# A helical minibinder at an acidic surface of acireductone dioxygenase

The surface covered by the binder lay near the N-terminus of bacterial acireductone dioxygenase, where short helical segments alternate with loops. It is rich in glutamate and aspartate, interspersed with small residues such as glycine, serine and threonine. The binder, a helical protein of 63 residues, faced it with its first and third helices.

Target sequence: MKGSRVNLKDAFEKVTFLEDRTPEHSLSGEGEDAFATLSEYRDGGVFIAHYEGKSEWERHPGDELVHVLEGQTTIFLLNGDDETLISLSAGELVVVPENVWHRFDTPSGVKVMTVTPQPTEHSIERPDN

Starting binder sequence: MFETVKAFYGLLRRLRQNPEAGISDEQIAEAERLIEELREMGMSEKRLKRARRALARVVAELR

Backbone model:
Amino acid sequence: MKGSRVNLKDAFEKVTFLEDRTPEHSLSGEGEDAFATLSEYRDGGVFIAHYEGKSEWERHPGDELVHVLEGQTTIFLLNGDDETLISLSAGELVVVPENVWHRFDTPSGVKVMTVTPQPTEHSIERPDN
Amino acid sequence: MFETVKAFYGLLRRLRQNPEAGISDEQIAEAERLIEELREMGMSEKRLKRARRALARVVAELR
Repeated sequence: MKGSRVNLKDAFEKVTFLEDRTPEHSLSGEGEDAFATLSEYRDGGVFIAHYEGKSEWERHPGDELVHVLEGQTTIFLLNGDDETLISLSAGELVVVPENVWHRFDTPSGVKVMTVTPQPTEHSIERPDN
Repeated sequence: MFETVKAFYGLLRRLRQNPEAGISDEQIAEAERLIEELREMGMSEKRLKRARRALARVVAELR
């Protein structure tokens, strides 16, 4: 909610750690309580998540900030037939460029905050483009 | 099974999005029926516990 203070430690206490995340979770809604919207932000929002497992492929209509607060994740950025792998640990961030398909592999758990333009496009299968 | 999972978590999301309306016994029964359907379809006990816990939290928040 814009104009209101958010304490991140308190916010993460309100989400439920999702074990064994799969790409299907995002489409069915299972595990959605591992995610929270903290505020609106321009054409999107500020979000947090606490999970272990694998995300589906996503892309956004603008740049996304991904900031790892605890744990580790690997982001896979799609560039045609190639993938760029970026490992992120606590205290690190990356900006995912507009319209770049990406996915996360999080084998041991992560607490992440993002600033994400919406809407998000999702794909279980690796997208062609 | 995917469609039943989506129906169950969709119901919970809609309830949380309209907290002033609360939750009725009919809505609780529908959620419980969906959980039973998932059990009959072979959903793992770990995932059933997650669903039951999610329902219990929504009921506690809205009653």

All structures and changes in binding described here came from computation, and none was measured in the laboratory. Each mutant was made from, and compared with, the working design, meaning the best design up to that point. Mutations always refer to the binder.

## 1. Y9L, R16N and K46G

This mutant was far less likely to bind, by the model, and was discarded. In the starting binder, Y9 on helix 1 lay against target G29 and E30, and R16 formed a salt bridge with target E32. On helix 3, K46 paired with target E19 and D20. The mutant could not be placed reliably, perhaps because it lost an aromatic ring and positive charges together.

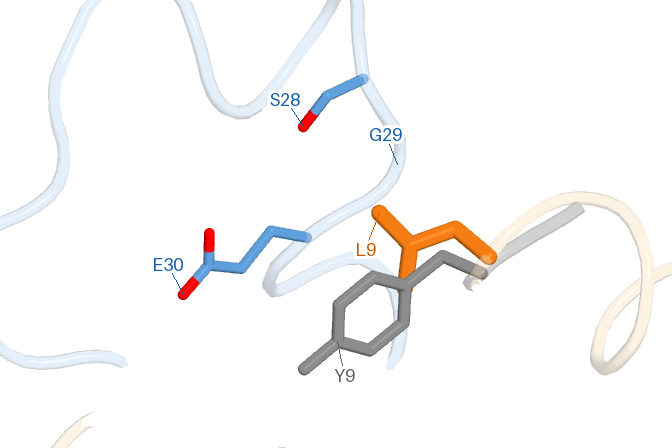
Y9L, overlaid on the earlier pose near target S28, G29 and E30, with the old side chain in gray, the new in orange and target residues in blue. Only one of the repeated predictions is pictured each time, with dashes for its possible hydrogen bonds; the text counts only contacts that most of the models share.

## 2. K46A, R47Q and R57I

These helix 3 mutations were predicted to diminish binding sharply and were not kept. A46 lost the salt bridges to target E19 and D20, I57 lost the one to target D33, and Q47 held target E30 by only a hydrogen bond. Binder R50 moved from target E30 and the E19 backbone to D33 and the backbone of T16 and F17. Stripping so much positive charge probably suited the acidic surface poorly.

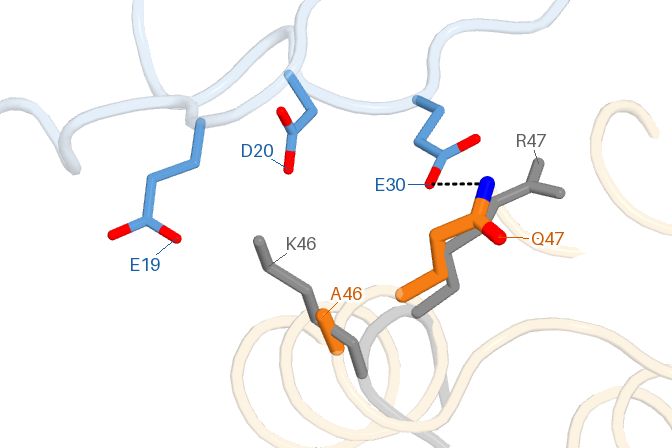
K46A and R47Q beside target E19, D20 and E30.

## 3. T4V, R13H and R57M

The predicted effect was positive, and this mutant became the working design. On helix 1, H13 replaced a salt bridge to target E32 with a hydrogen bond and close packing, while position 4 remained outside the interface. M57 gave up target D33 and only grazed target K14 and T16. Binder R50 shifted as in mutant 2, taking over D33, which may have offset that loss. No single mutation could be credited.

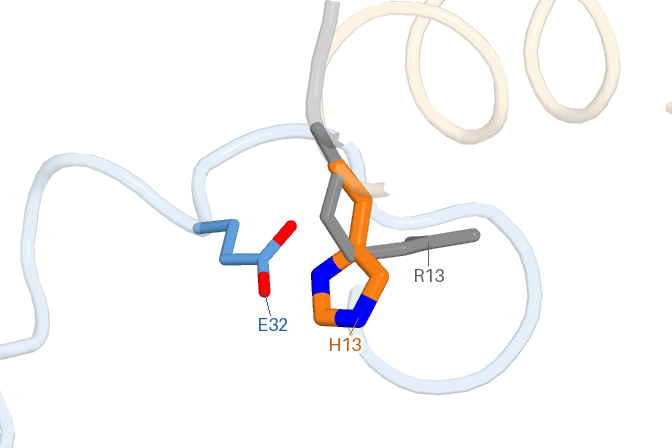
R13H beside target E32.

## 4. K6E, K46R and R47K

The combination was predicted to be strongly deleterious and was dropped. Binder K6 had rested against target S28, while K46 had paired with target E19 and D20, and R47 with target E30. No dependable pose emerged. Glutamate at position 6 may have been repelled by the acidic surface, although the exchanges of lysine and arginine, which preserve charge but alter reach, could also have contributed.

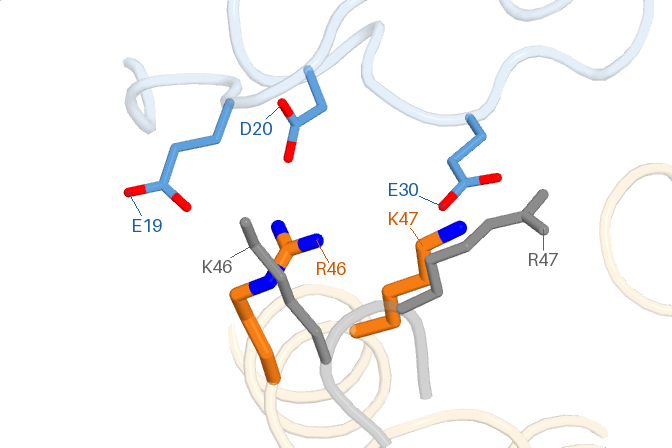
K46R and R47K with target E19, D20 and E30.

## 5. Y9W and Q27E

This pair was predicted to boost binding and was carried forward. Binder W9 retained the tyrosine's contacts with target G29 and E30 and extended them to G31 and D33. Glycines leave the backbone exposed, offering a plausible resting place for a broad indole ring. Binder position 27, on helix 2, made no lasting contact in either form, so tryptophan was the likelier source of the gain, though it was not tested alone.

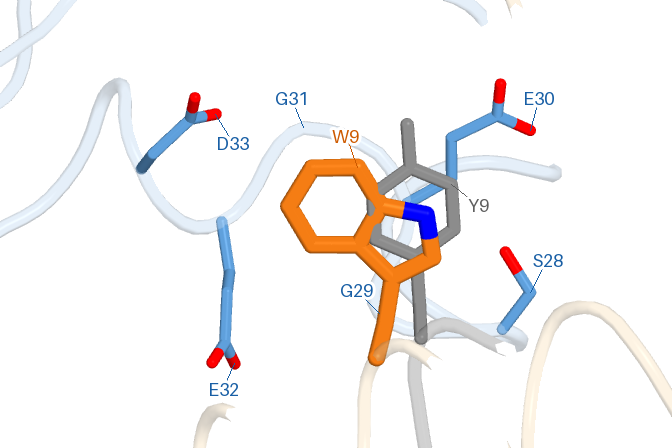
Y9W against the target segment from S28 to D33.

## 6. V5S, R16H and R50Y

The model rated this mutant much less likely to bind, and the working design stood. Binder V5 had nestled against target S28 and E30, and R16 had paired with target E32. Binder R50 had lain along target T16 and L18, hydrogen bonding to the T16 and F17 backbone while pairing with D33. Tyrosine cannot supply that combination of charge and hydrogen bond donors, which may partly explain why no reliable pose was found.

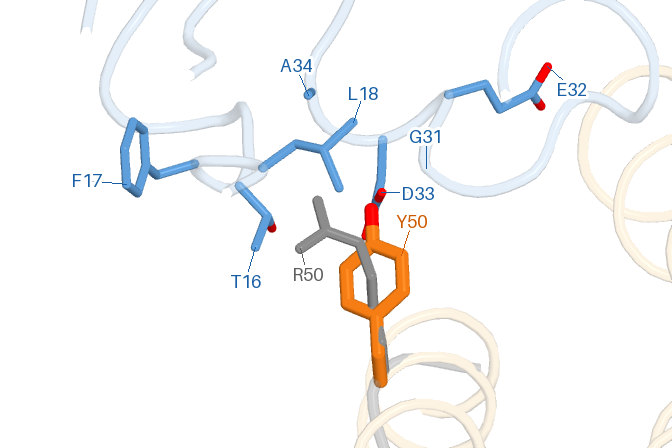
R50Y, superimposed on the earlier pose, near target T16, F17, L18 and D33.

## 7. R47K and R53Q

The predicted effect was strongly negative, and neither mutation was retained. On helix 3, K47 still formed a salt bridge with target E30, while Q53 only skimmed target T16, against which the arginine had rested. Binder W9 also lost touch with target G31. These modest changes did not readily explain so large a decline.

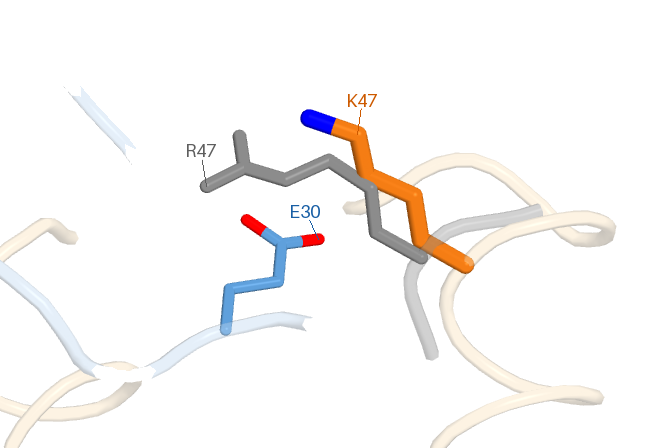
R47K beside target E30.

## 8. K6M and R47E

Together these were predicted to diminish binding severely, and the mutant was rejected. Binder K6 had contacted target S28, and R47 had paired with target E30. The mutant had no trustworthy pose. Placing glutamate opposite E30 would turn attraction into repulsion, a likely cause, although the lost charge at position 6 may have added to it.

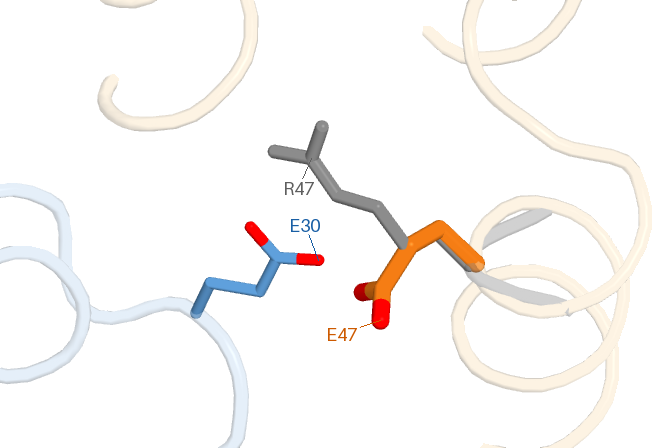
R47E, overlaid on the earlier pose, facing target E30.

## 9. V5N, W9N and R50L

This mutant was far less likely to bind, by the model, and was set aside. Asparagines replaced the binder's valine and tryptophan, which had covered much of the target loop around E30. Leucine at position 50 could offer neither hydrogen bonds to the target backbone nor a charge for target D33. With both contacting helices altered, the complex could not be modelled with confidence.

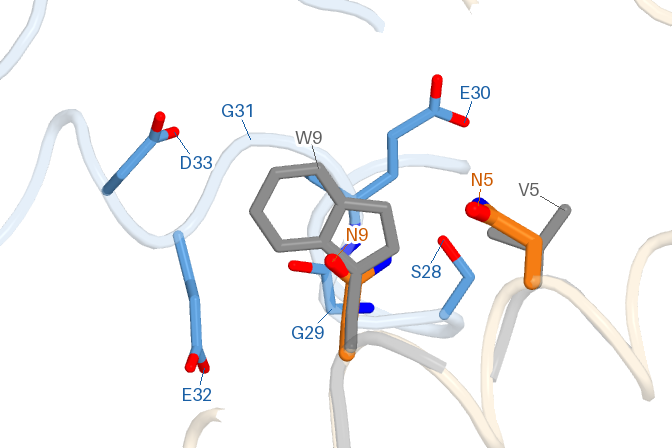
W9N and V5N, superimposed on the earlier pose, over target S28 to D33.

## 10. K6R and R52Y

These mutations were predicted to be neutral and were not adopted. Binder R6 lay against target S28 as the lysine had, suggesting that either long, basic side chain suited this site. Position 52 on helix 3 stayed clear of the target as both arginine and tyrosine.

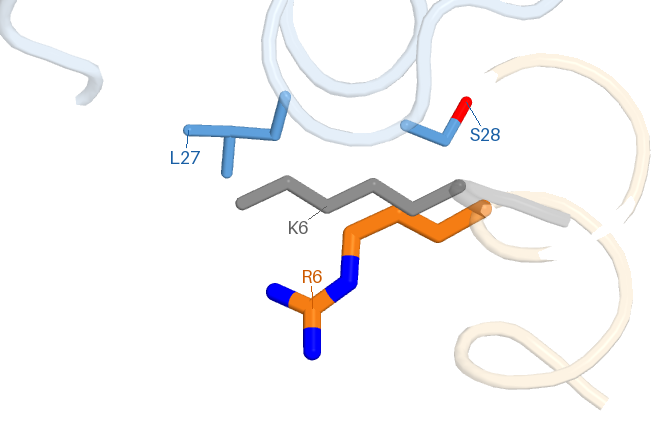
K6R near target L27 and S28.

## 11. R16M, R47I and R50F

The predicted effect was heavily negative, leaving the working design unchanged. The binder's R16, R47 and R50 had formed salt bridges with target E32, E30 and D33, respectively. Their hydrophobic replacements offered bulk but nothing to pair with a carboxylate, which probably explained the absence of a credible pose.

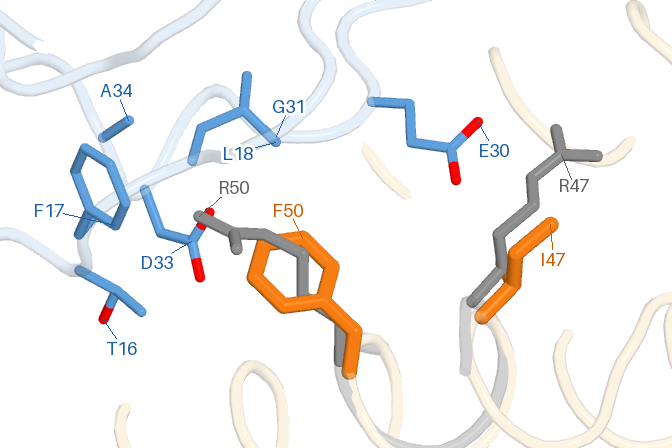
R50F and R47I, overlaid on the earlier pose, near target T16, F17, L18, E30 and D33.

## 12. H13S, K46E and M57F

This set was predicted to be highly deleterious and was discarded. Binder E46 put a negative charge close to target E19, where lysine had formed salt bridges with E19 and D20. The short S13 scarcely reached target E32, and binder W9 lost target G31. Position 57 made no stable contact before or after. Repulsion at position 46 and the weakened hold on E32 were both plausible causes.

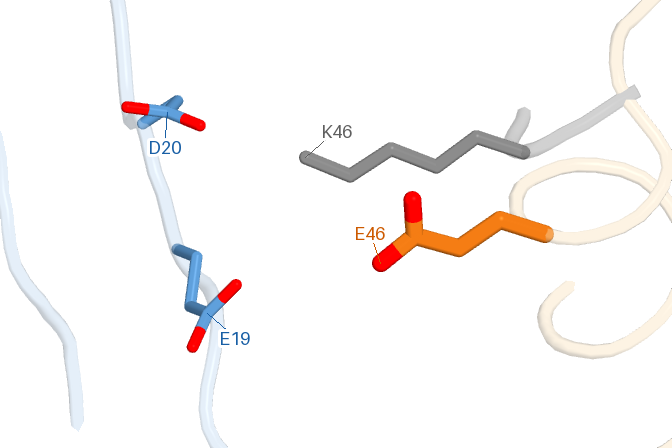
K46E facing target E19 and D20.

## 13. A31G, M57R and R63Q

The mutant was more likely to bind, by the model, and became the working design. Restored at binder position 57, arginine did not return to its original partner, target D33, which R50 now held. It instead lay against target K14 and hydrogen bonded to the K14 backbone and to T16. Binder G31 on helix 2 and Q63 at the C-terminus made no lasting contacts, so R57 was the most plausible contributor.

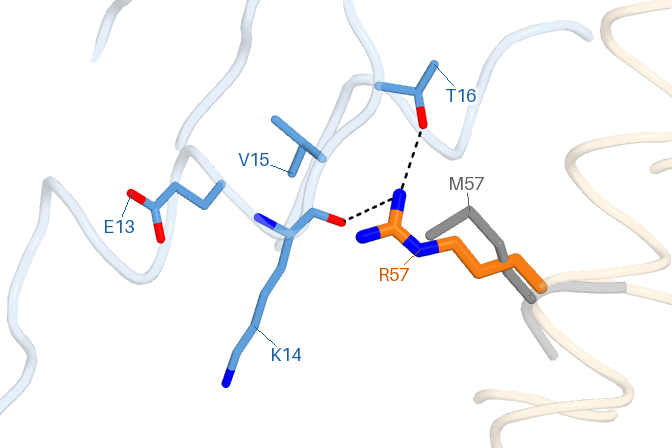
M57R alongside target E13, K14, V15 and T16.

## 14. H13Q and R53H

Predicted binding was essentially unchanged, and the working design was retained. Binder Q13 still lay against target E32 but lacked the histidine's hydrogen bond, suggesting that this bond was dispensable. At binder position 53, arginine by now only brushed target T16, and histidine did the same.

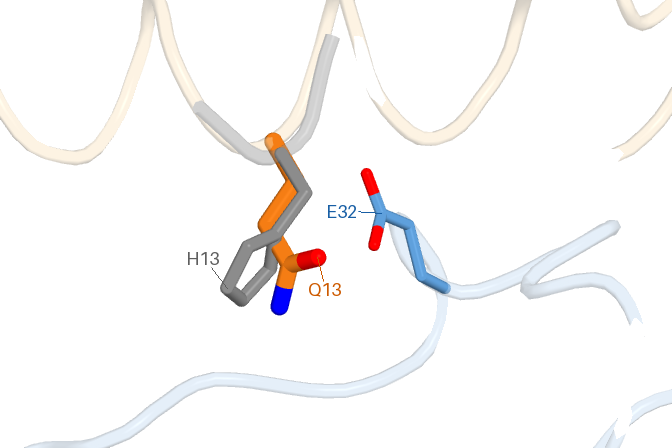
H13Q beside target E32.

## 15. F2E, V5R and H13R

These helix 1 mutations were predicted to diminish binding greatly and were not kept. Binder F2 had rested on target L27 and S28, V5 on target S28 and E30, and H13 on target E32. No convincing pose remained. A long arginine may have crowded the space that valine filled, but the three effects could not be separated.

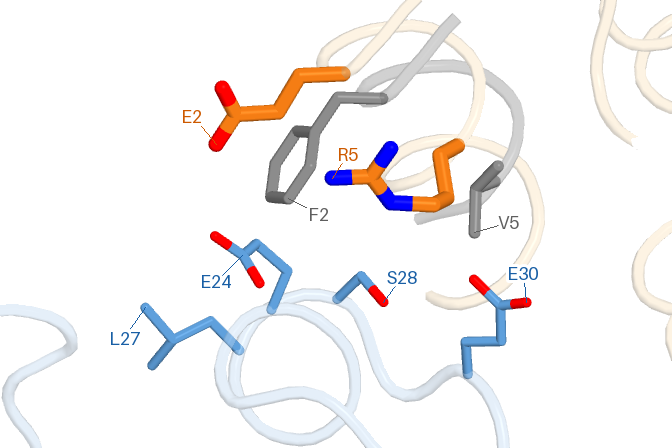
V5R and F2E near target E24, L27, S28 and E30.

## 16. W9Y, H13R and K46S

The model judged this mutant far less likely to bind, and it was dropped. Binder Y9 covered target G29 and E30 but no longer G31 or D33, while R13 regained its salt bridge with target E32. Binder S46 lost hold of target E19 and D20. The decline was consistent with reversing earlier favorable changes while also removing the lysine's charge.

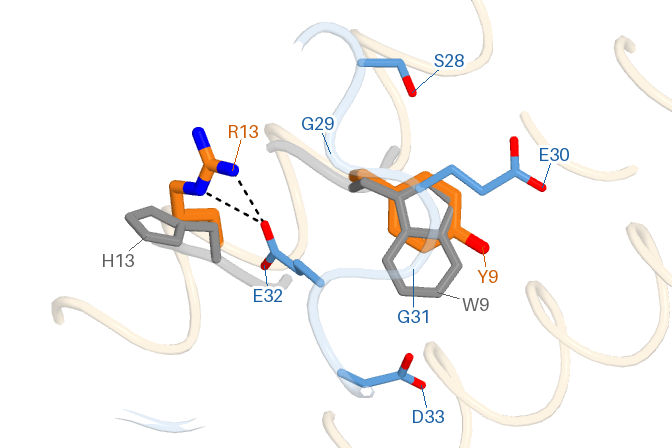
W9Y and H13R along target S28 to D33.

## 17. F2Y, R47Q and R57Y

The predicted effect was markedly negative, and the mutant was rejected. Y2 added a hydroxyl to the ring that had contacted target L27 and S28. Q47 removed the charge facing target E30, and Y57 replaced the arginine that had bonded to target K14 and T16. The model found no reliable pose, more plausibly because of the lost arginines than the added hydroxyl.

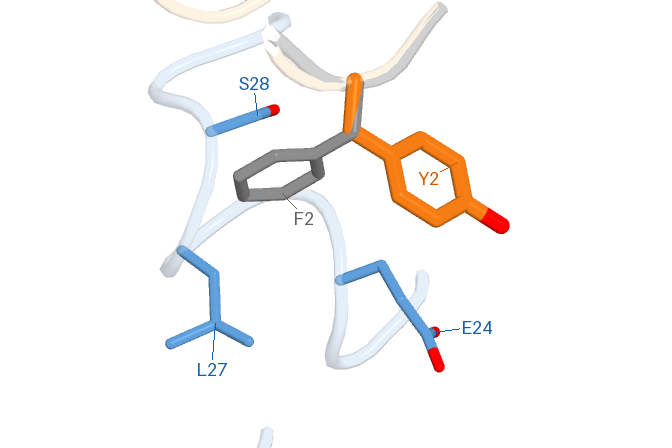
F2Y, superimposed on the earlier pose, near target E24, L27 and S28.

## 18. F2E, V4T and E27D

This combination was predicted to be neutral and was not adopted. Binder E2 lost the phenylalanine's contact with target L27 and only grazed S28, while binder positions 4 and 27 stayed out of the interface. The ring at position 2 therefore seemed dispensable, pointing to V5R or H13R as the likelier problem in mutant 15.

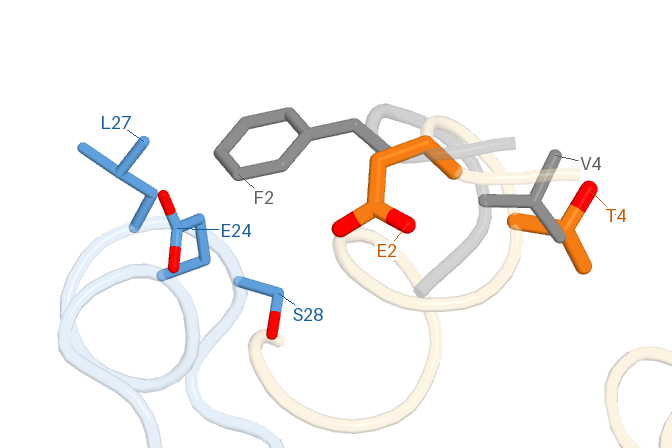
F2E and V4T near target E24, L27 and S28.

## The final design and what the predictions favored

The best design overall was mutant 13, which differed from the start by T4V, Y9W, R13H, Q27E, A31G and R63Q. It was far more likely to bind than the starting design, by the model, and its interface was predicted with confidence.

Final binder sequence: MFEVVKAFWGLLHRLRQNPEAGISDEEIAEGERLIEELREMGMSEKRLKRARRALARVVAELQ

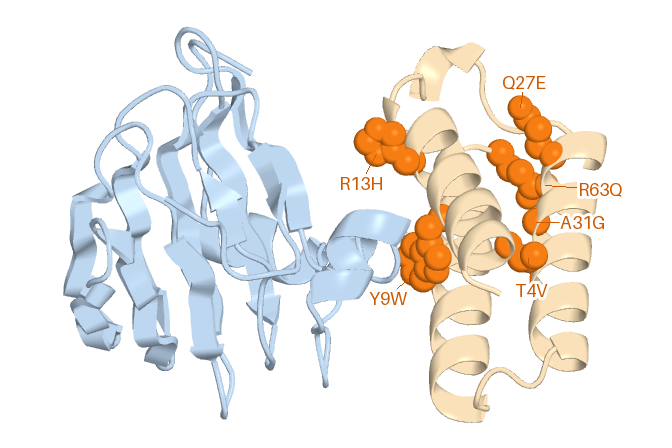
The final complex, with the target in pale blue, the binder in pale orange and side chains that differ from the start as orange spheres.

Because mutations came in groups, the preferences at individual positions were inferred. On binder helix 3, the predictions favored lysine at 46 for target E19 and D20, arginine at 47 for target E30, and arginine at 50 for target D33 and the T16 and F17 backbone. Every mutant altering one of these positions fared far worse, even when the charge was preserved. Arginine also suited position 57, where it could hydrogen bond to target K14 and T16.

On helix 1, the predictions favored tryptophan at 9 over the target's glycine-containing loop, with a compact, nonpolar valine at 5. Position 13 accepted histidine or glutamine against target E32, and position 6 accepted lysine or arginine against target S28. Binder R16, which paired with target E32 in earlier designs, was never replaced without a large predicted loss, whereas positions 2, 4, 27 and 52 appeared tolerant.

The changes to avoid, by the model, were acidic residues facing the target's carboxylates, uncharged replacements for the basic residues at 46, 47 and 50, and small polar residues at 5 and 9.